The target is a late embryogenesis abundant (LEA-2 subgroup) domain-containing protein from fabids, a group of flowering plants.

Target sequence: MLITIENRNYGSFKYKNSTAYVHYRNSVVAEVPIEGELVPARGKINMTTSVDLKAETMISNPNFMADVTSGSLNMTSTASLHGKVSLLKIFKFPATAFSMCNISFFILTKSIDSKCTSKIKL

Starting binder sequence: DNKLKQKLKGKKPSEYAHILITIAVLIQAAQQIEDEELRERLLDTAFDFFEDVAEAAAEEEEQ

Computed backbone of the complex, before any changes:
């Protein structure tokens, strides 16, 4: 799976190996390995990763069929990238890039609702 | 105009990635549903979601 990591800051961001997770009713249903890399200032990188989909965990959840038949299903996707921001090649600060989306699928009306939060903690 | 595609415009690249991964999980889970009629309906809907989100993501990169 190809993913894109974008850095909109004026400093470059170098982060460690990490894993993003998808949760369904408090169970992990996907793991996305993210190899540590350097994202240039005001730039982006692409990476190919192996997404580990744990759909058996989702379908074995006793609420799964109820969610499908009721016509709505919710998942939460989170990623935390821990690293350092480098400004002008002189200033280096520890920073965490956090991203989270709460995603609801409405199967009967064929719509998606997403509420996402992104922040960088210096 | 697809109302879903209109709702998907203007999102950050990371938001599209989050949504696409969740759709991928939905597709794989739907493939394991034993009820053939329900399985096919859910798969059709999930593939439509995937196409709409992927198209919205590609349009945002071109702007």
């Amino acid at each position: 799976m190809l993913i894109t990591i974008e850095n909109r800051n004026y400093g470059s961001f170098k982060y460690k190996n990490s894993t993003a997770y998808v949760h369904y009713r408090n169970s992990v249903v996907a793991e996305v390995p993210i190899e540590g890399e350097l994202v240039p200032a005001r730039g982006k990188i692409n990476m190919t990763t192996s997404v580990d989909l744990k759909a058996e965990t989702m379908i074995s959840n006793p609420n799964f069929m109820a969610d499908v038949t009721s016509g709505s299903l919710n998942m939460t996707s989170t990623a935390s990238l821990h690293g350092k921001v480098s400004l002008l090649k002189i200033f280096k600060f520890p920073a965490t890039a956090f991203s989270m989306c709460n995603i609801s699928f409405f199967i009967l009306t064929k719509s998606i609702d997403s509420k996402c939060t992104s922040k960088i903690k210096l | 105009d697809n109302k879903l595609k209109q709702k998907l415009k203007g999102k950050k690249p990371s938001e599209y990635a989050h949504i696409l991964i969740t759709i991928a999980v939905l597709i794989q889970a739907a493939q394991q549903i034993e009820d053939e009629e329900l399985r096919e309906r859910l798969l059709d809907t999930a593939f439509d979601f995937f196409e709409d989100v992927a198209e919205a993501a590609a349009e945002e990169e071109e702007q």

Every structure and every outcome here is computed, not measured: each design is judged by a predicted model of the complex and by how well its interface rates.

## Val25→Met and Phe50→Tyr

What happens when a medium side chain in the binder's second helix is lengthened, while an aromatic one in the third helix gains a hydroxyl? In the starting design, binder Val25 sits against target Val29 and Met75, both on strands. Binder Phe50 has no steady contact with the target.

The mutant is computed to be favorable, and it becomes the running best. Met25 keeps both old neighbors and adds target Leu53, Ala55 and Met58, while Tyr50 still touches nothing steadily. A likely reason is that methionine is longer and more flexible than valine, so it reaches more of this oily surface, though the two mutations are not separated.

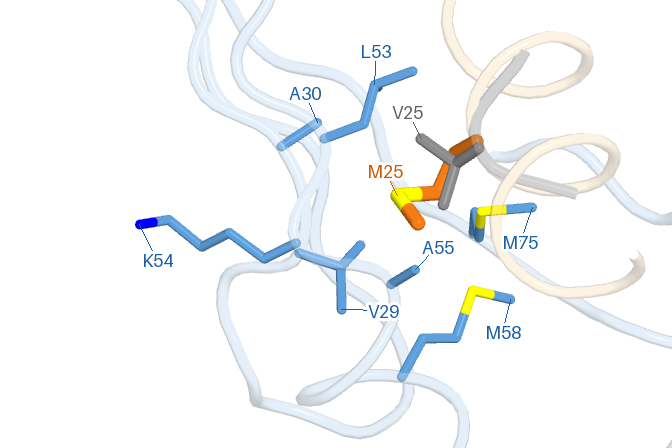
Binder Val25→Met, with the old side chain in gray, the new one in orange and target residues including Val29, Leu53, Met58 and Met75 in blue. Only one of the repeated predictions is pictured each time, with dashes for its possible hydrogen bonds; the text follows the consensus of the predictions, so the two can differ.

## Gln28→Glu and Thr45→Val

Can one polar residue take on a negative charge while another turns nonpolar? Binder Gln28, in helix 2, lies against target Leu53 and Ala55. Binder Thr45, in helix 3, meets target Ile107, in a loop.

This mutant is computed to be neutral, so the running best stays as it is. Glu28 holds the same two neighbors, and Val45 keeps Ile107 while also touching target Lys110. Glutamate is nearly the same size as glutamine, which probably explains why the contacts at position 28 survive.

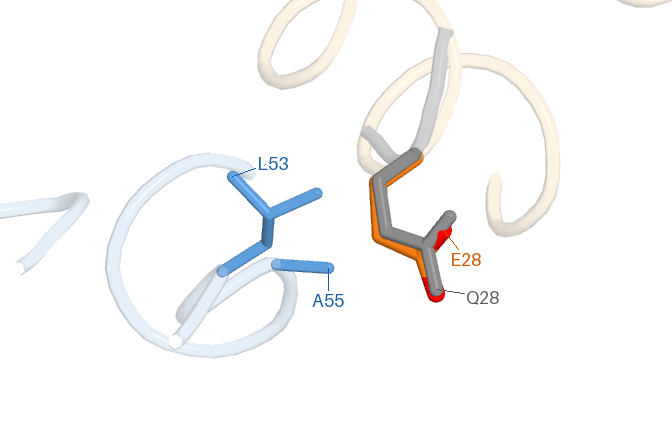
Binder Gln28→Glu beside target Leu53 and Ala55.

## Gln32→Leu and Phe49→Met

Does the interface accept more grease at the end of helix 2, and a flexible side chain in place of an aromatic ring in helix 3? Binder Gln32 touches target Ile59. Binder Phe49 lies across target Phe105, Lys110, Ser111 and Ile112.

The mutant is computed to be strongly unfavorable and is dropped. Leu32 gains target Ala55 and Glu56, but Met49 loses Ser111, and binder Lys7 loses its hydrogen bond to the backbone of target Ile112. One plausible factor is the missing ring at position 49, since methionine cannot offer a flat aromatic face to Phe105. Leu32 may share the blame.

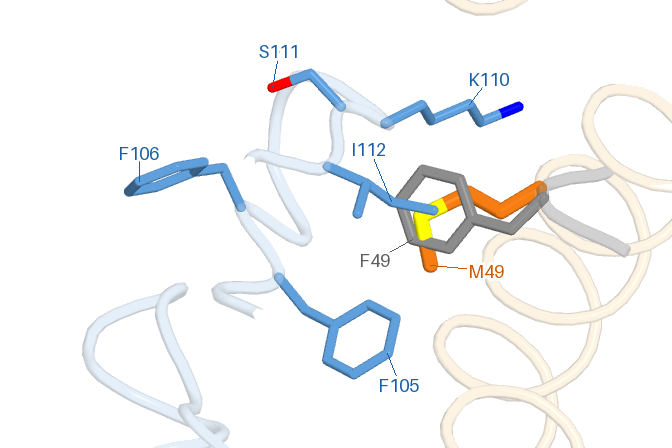
Binder Phe49→Met near target Phe105, Phe106, Lys110, Ser111 and Ile112.

## Lys12→Leu and Leu26→Ile

Is it useful to remove a positive charge that sits near another one, and to reshape a nonpolar residue at the same time? Binder Lys12, in a loop, lies close to target Arg8, so like charges face each other. Binder Leu26, in helix 2, sits on target Phe105.

The pair is computed to be strongly unfavorable, and the running best is kept. Leu12 makes only slight contact with Arg8, while Ile26 keeps Phe105 and adds target Leu73 and Met75. The contacts don't explain so large a drop, and nothing here shows which mutation causes it.

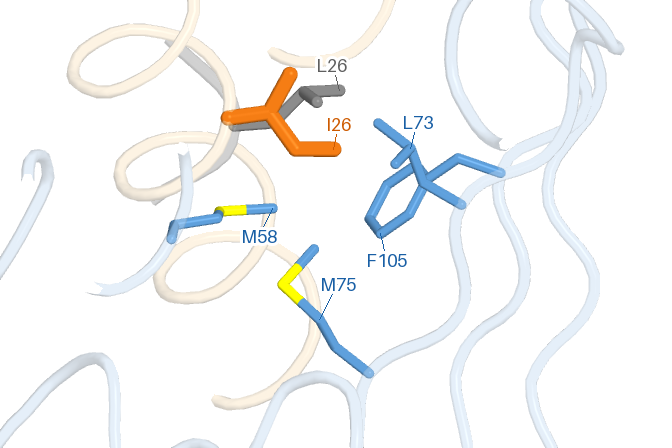
Binder Leu26→Ile near target Met58, Leu73, Met75 and Phe105.

## His18→Arg and Leu20→Phe

Could a longer, charged side chain serve better amid the target's serines, with a larger ring two residues along? Binder His18, in helix 2, hydrogen-bonds to target Ser77 and Ser99 and also rests on Ser77, Thr78, Ser99 and Cys101. Binder Leu20 only grazes target Met1.

The mutant is computed to be strongly unfavorable, and it goes no further. Arg18 keeps both serine hydrogen bonds and adds one to the backbone of Ser77, but it no longer rests on Thr78 or Ser99. Phe20 still only grazes Met1. Arginine's greater length and charge may suit this spot less well than histidine, although Phe20 could also contribute.

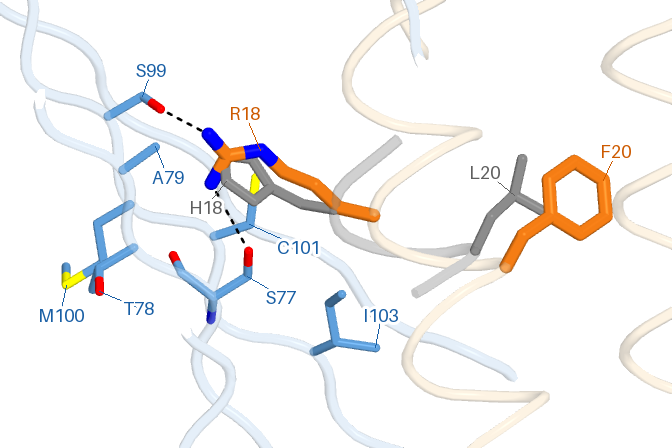
Binder His18→Arg and Leu20→Phe near target Ser77, Thr78, Ser99, Cys101 and neighboring residues.

## Thr22→Ala and Met25→Ile

What if two neighbors on the helix 2 face both become simpler nonpolar residues? Binder Thr22 touches target Val22, Met75, Ile103 and Phe105, all on strands. Binder Met25 covers target Val29, Leu53, Ala55, Met58 and Met75.

This mutant is computed to be plainly unfavorable, so Met25 and Thr22 remain. Ala22 keeps only Phe105, and Ile25 gives up Ala55 and Met58. Both replacements probably reach less far, alanine being smaller than threonine and isoleucine shorter than methionine, and the cost cannot be divided between them.

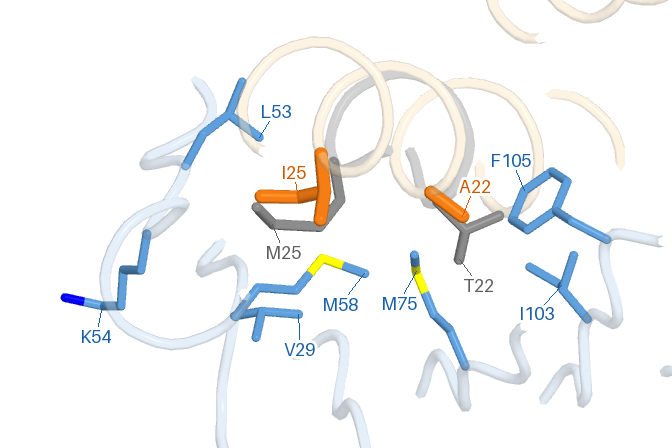
Binder Thr22→Ala and Met25→Ile near target Val29, Leu53, Met58, Met75, Ile103 and Phe105.

## Glu15→Ala and Leu20→Trp

Does the start of helix 2 need its acidic residue, and can position 20 use a very large ring? Binder Glu15 sits against target Cys101 and Cys116, on strands. Binder Leu20 again only grazes Met1.

The answer is computed to be strongly unfavorable, and the running best stands. Ala15 scarcely reaches the two cysteines, and Trp20 gains nothing firm. The whole predicted pose shifts: binder Leu4 loses target Ser111 and Ile112, and Lys7 loses its hydrogen bond to the Ile112 backbone. Alanine's small size probably accounts for the lost cysteine contacts, but the shift could stem from either mutation.

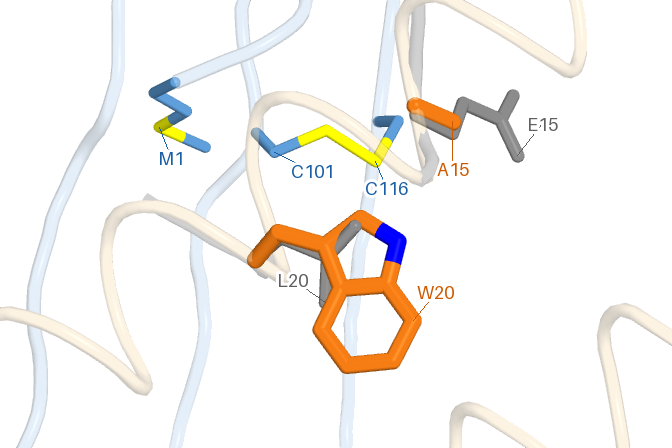
Binder Glu15→Ala and Leu20→Trp near target Met1, Cys101 and Cys116.

## Asp1→Ser and Thr22→Ser

Can position 22 be trimmed while keeping its hydroxyl, along with a change at the binder's first residue? Asp1 has no steady contact with the target. Thr22 touches target Val22, Met75, Ile103 and Phe105.

The mutant is computed to be favorable and becomes the running best. Ser22 keeps Met75 and Phe105 but loses Val22 and Ile103, and Ser1 still touches nothing steadily. Elsewhere, binder Lys7 gains a hydrogen bond to target Ser111, and Gln32 reaches Ala55. The contacts at position 22 don't explain the gain, and the two mutations are not separated.

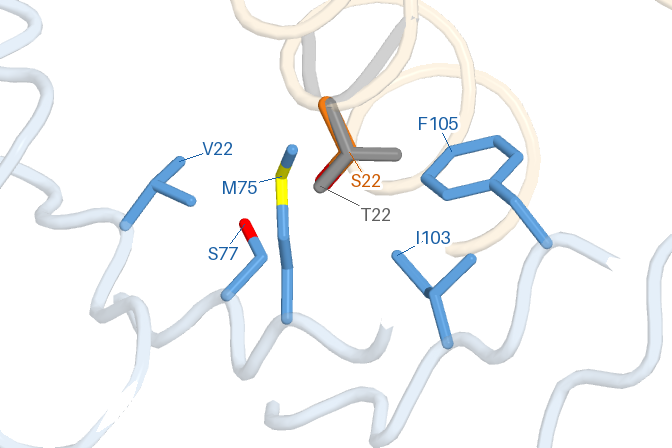
Binder Thr22→Ser near target Val22, Met75, Ser77, Ile103 and Phe105.

## Ile21→Pro and Gln63→Asn

Will the middle of helix 2 take a proline, with a small polar swap at the binder's last residue? Binder Ile21 rests on target Met1 and Val32. Gln63 has no steady contact.

This is computed to be strongly unfavorable, and Ile21 is retained. Pro21 still touches Met1 and Val32, yet hydrogen bonds from binder Lys7 to Ser111 and from Lys12 to Ser118 disappear. Proline is a well-known helix breaker, so the harm probably comes through the helix rather than through position 21's own contacts.

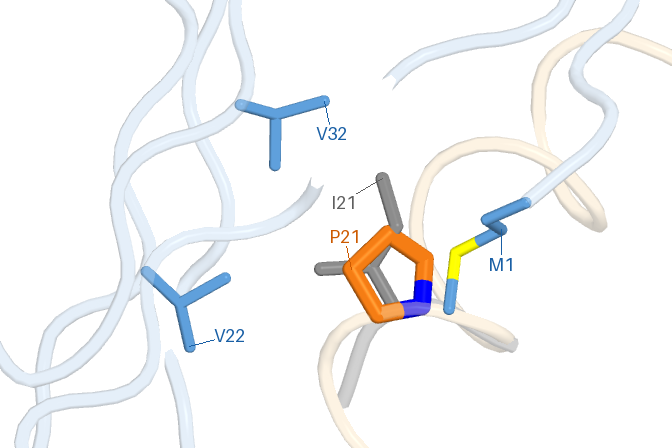
Binder Ile21→Pro near target Met1, Val22 and Val32.

## Gln28→Glu and Thr45→Val, on the newer background

Does this earlier pair behave differently now that Ser1 and Ser22 are in place? Binder Gln28 still lies against target Leu53 and Ala55, and Thr45 against Ile107.

The pair is again computed to be neutral, and the running best is unchanged. Glu28 keeps its neighbors, and Val45 once more adds Lys110. The similar size of each old and new side chain probably makes both positions tolerant.

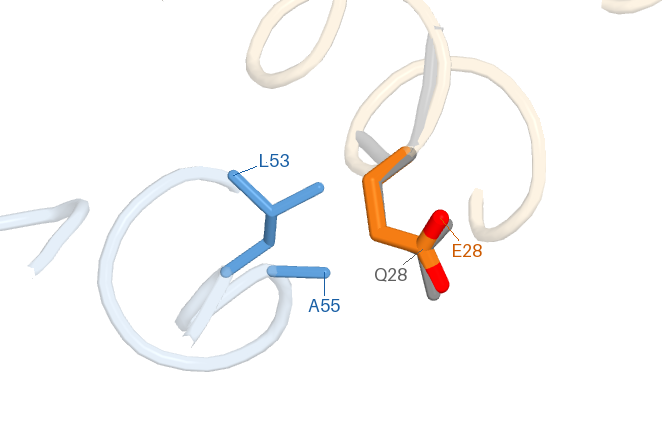
Binder Gln28→Glu beside target Leu53 and Ala55, in the newer background.

## Lys11→Asp and Phe49→Ile

What follows from reversing a charge in the loop before helix 2 and replacing the helix 3 ring with a branched side chain? Binder Lys11 hydrogen-bonds to target Ser114. Phe49 covers target Phe105, Lys110, Ser111 and Ile112.

The mutant is computed to be strongly unfavorable and is set aside. Asp11 loses the Ser114 bond and makes only slight contact with target Glu6 and Arg8. Ile49 touches the same residues as Phe49, so the contacts there show no loss, but binder Lys7 drops its hydrogen bonds to Ser111 and the Ile112 backbone. The missing aromatic ring may matter, as may the reversed charge.

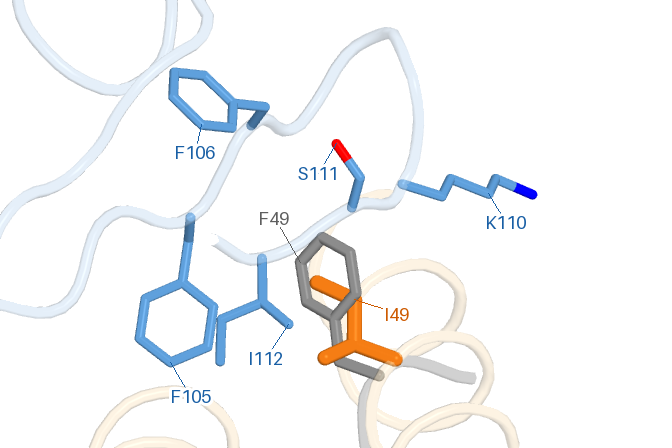
Binder Phe49→Ile near target Phe105, Phe106, Lys110, Ser111 and Ile112.

## Glu61→Ala and Gln63→Asn

How much does a salt bridge near the binder's tail contribute? Binder Glu61, in helix 3, pairs with target Lys44. Gln63 has no steady contact.

Removing the charge is computed to be neutral, and the running best holds. Ala61 hardly meets Lys44, and Asn63 remains free. The salt bridge therefore seems to add little to the predicted interface. The result also makes Asn63 an unlikely cause of the proline mutant's failure.

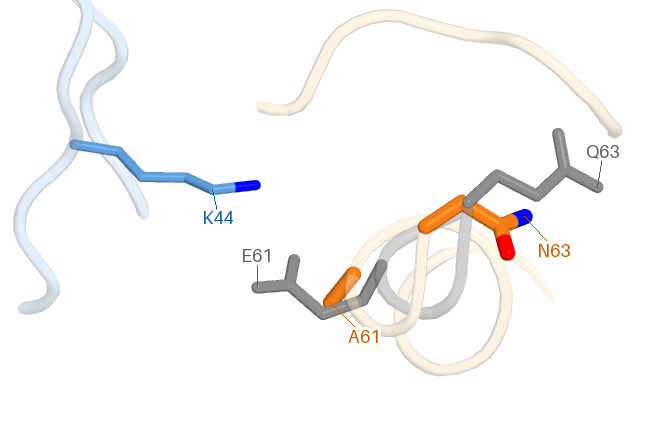
Binder Glu61→Ala and Gln63→Asn near target Lys44.

## Gln6→Glu and Thr45→Val

Does a new negative charge in helix 1 matter when Val45 returns with it? Binder Gln6 has no steady contact with the target, and Thr45 touches Ile107.

The mutant is computed to be neutral, leaving the running best in place. Glu6 stays free of the target, and Val45 touches Ile107 and Lys110. Binder Asp48 also forms a salt bridge with Lys110, without a visible benefit. Position 6 probably tolerates the charge because it faces no steady partner.

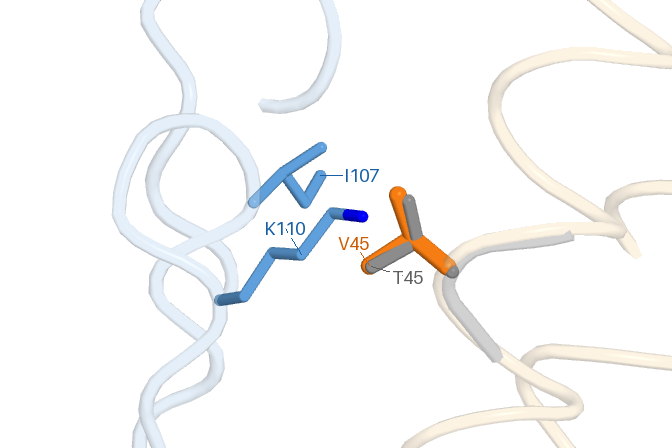
Binder Thr45→Val near target Ile107 and Lys110.

## Ser22→Ala and Phe49→Trp

Can the ring at position 49 grow if position 22 loses its hydroxyl? Binder Ser22 touches target Met75 and Phe105. Phe49 covers Phe105, Lys110, Ser111 and Ile112.

Together these are computed to be neutral, so neither is carried forward. Trp49 keeps the old neighbors, adds target Phe106 and Ile107, and hydrogen-bonds to the backbone of Lys110. Ala22 adds Ile103. Against this, binder Lys7 loses its salt bridge with target Asp113 and Leu4 loses Ser111. Tryptophan is still aromatic, which may be why position 49 accepts it.

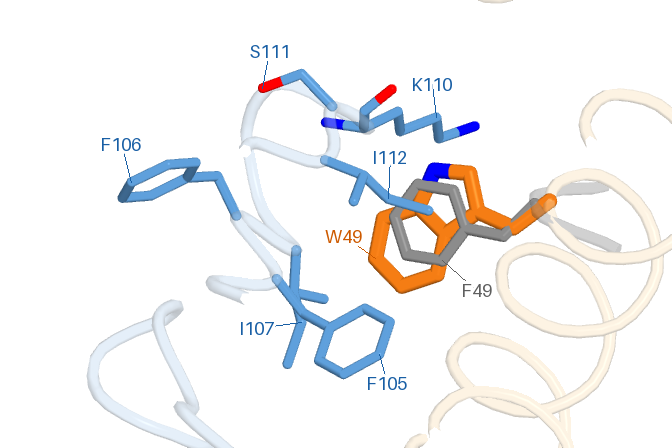
Binder Phe49→Trp near target Phe105, Phe106, Ile107, Lys110, Ser111 and Ile112.

## Ile19→Asn and Gln32→Leu

Can a nonpolar residue in helix 2 become polar while a polar one becomes nonpolar? Binder Ile19 sits on target Ile103 and Ser114. Gln32 touches Ala55 and Ile59.

The exchange is computed to be strongly unfavorable, and the running best remains. Asn19 gains a hydrogen bond to Ser114 but loses Ile103, and Leu32 adds Glu56. Binder Lys11 loses its own bond to Ser114. Polar asparagine is probably a poor match for nonpolar Ile103, though Leu32 may also do harm.

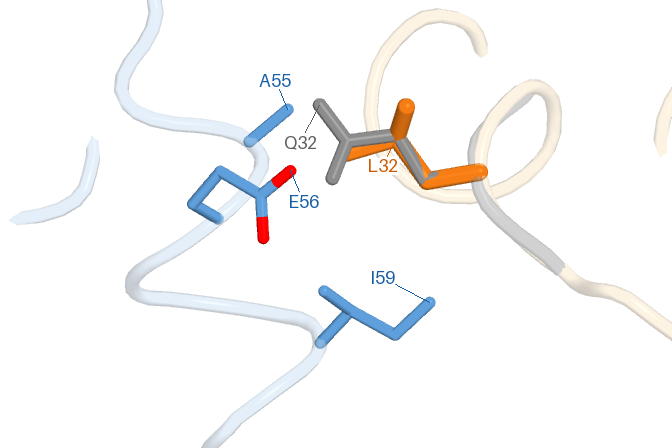
Binder Gln32→Leu near target Ala55, Glu56 and Ile59.

## Lys7→Met and Pro13→Glu

Is the charge on helix 1 needed if a new one appears at the start of helix 2? Binder Lys7 hydrogen-bonds to target Ser111 and the Ile112 backbone, and forms a salt bridge with Asp113. Binder Pro13 touches target Thr4.

The mutant is computed to be strongly unfavorable and is rejected. Met7 keeps only a nonpolar contact with Asp113. Glu13 gains a salt bridge with target Lys44, but also lies against the like-charged Glu6. Uncharged methionine cannot replace lysine's pairing with Asp113, a likely part of the loss.

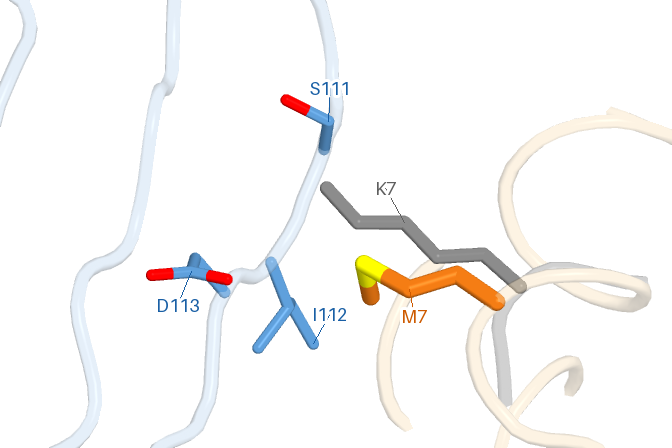
Binder Lys7→Met near target Ser111, Ile112 and Asp113.

## Glu15→Phe and Leu26→Met

Would a large ring fill the space by the cysteines, with a more flexible side chain at position 26? Binder Glu15 touches target Cys101 and Cys116, and Leu26 touches Phe105.

This is computed to be strongly unfavorable, and the running best is kept. Phe15 adds target Thr117 and Ser118, and Met26 adds Leu73, so wider contact does not help here. Binder Lys7 loses its hydrogen bond to Ser111. Phe15, like Ala15 earlier, lacks glutamate's charge, which may matter, but Met26 is not ruled out.

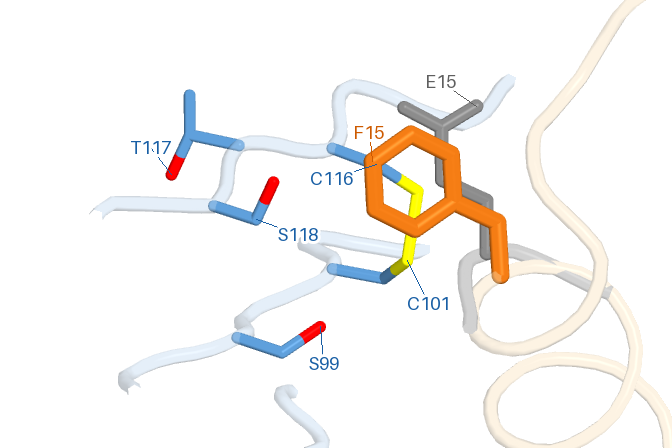
Binder Glu15→Phe near target Ser99, Cys101, Cys116, Thr117 and Ser118.

## The final design

The overall best is the mutant that added Asp1→Ser and Thr22→Ser to Val25→Met and Phe50→Tyr. It is computed to be strongly favorable relative to the start.

Final binder sequence: SNKLKQKLKGKKPSEYAHILISIAMLIQAAQQIEDEELRERLLDTAFDFYEDVAEAAAEEEEQ

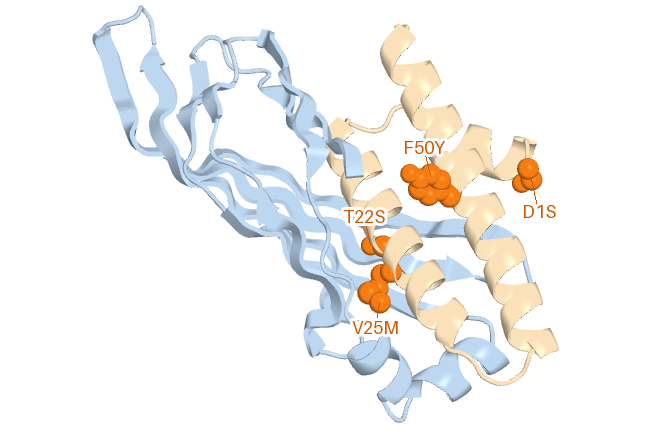
The whole final complex, with the target in pale blue, the binder in pale orange and the side chains that differ from the start as orange spheres.

## What this target wants from a binder

The predictions favor a binder whose second helix lies along the target's nonpolar strands, with helices 1 and 3 holding the strand around Lys110 to Ser114.

Position 25 favors a long, flexible nonpolar side chain: methionine does well over Val29, Leu53, Ala55, Met58 and Met75, while isoleucine appears in a losing pair. Position 22 seems to suit serine, although its contacts don't say why. Position 19 favors a nonpolar residue against Ile103, and position 21 should not be proline. Leucine at 26 is the safest choice, since both isoleucine and methionine appear in strongly unfavorable pairs.

Position 49 favors an aromatic side chain: phenylalanine works and tryptophan is tolerated, whereas methionine and isoleucine both come with large losses. Lysines at 7 and 11 suit the polar stretch from Ser111 to Ser114. Histidine at 18 and glutamate at 15 are also worth keeping, as is glutamine at 32, where leucine appears in two failures. Because these replacements were all tested in pairs, the blame at any one position remains uncertain.

Positions 6, 28, 45, 61 and 63 look tolerant, which leaves them free for other needs. The broader caution is that extra contacts alone don't predict a better design: the predictions favor keeping the charges and rings that hold the pose, and avoiding changes that disturb helix 2 or Lys7.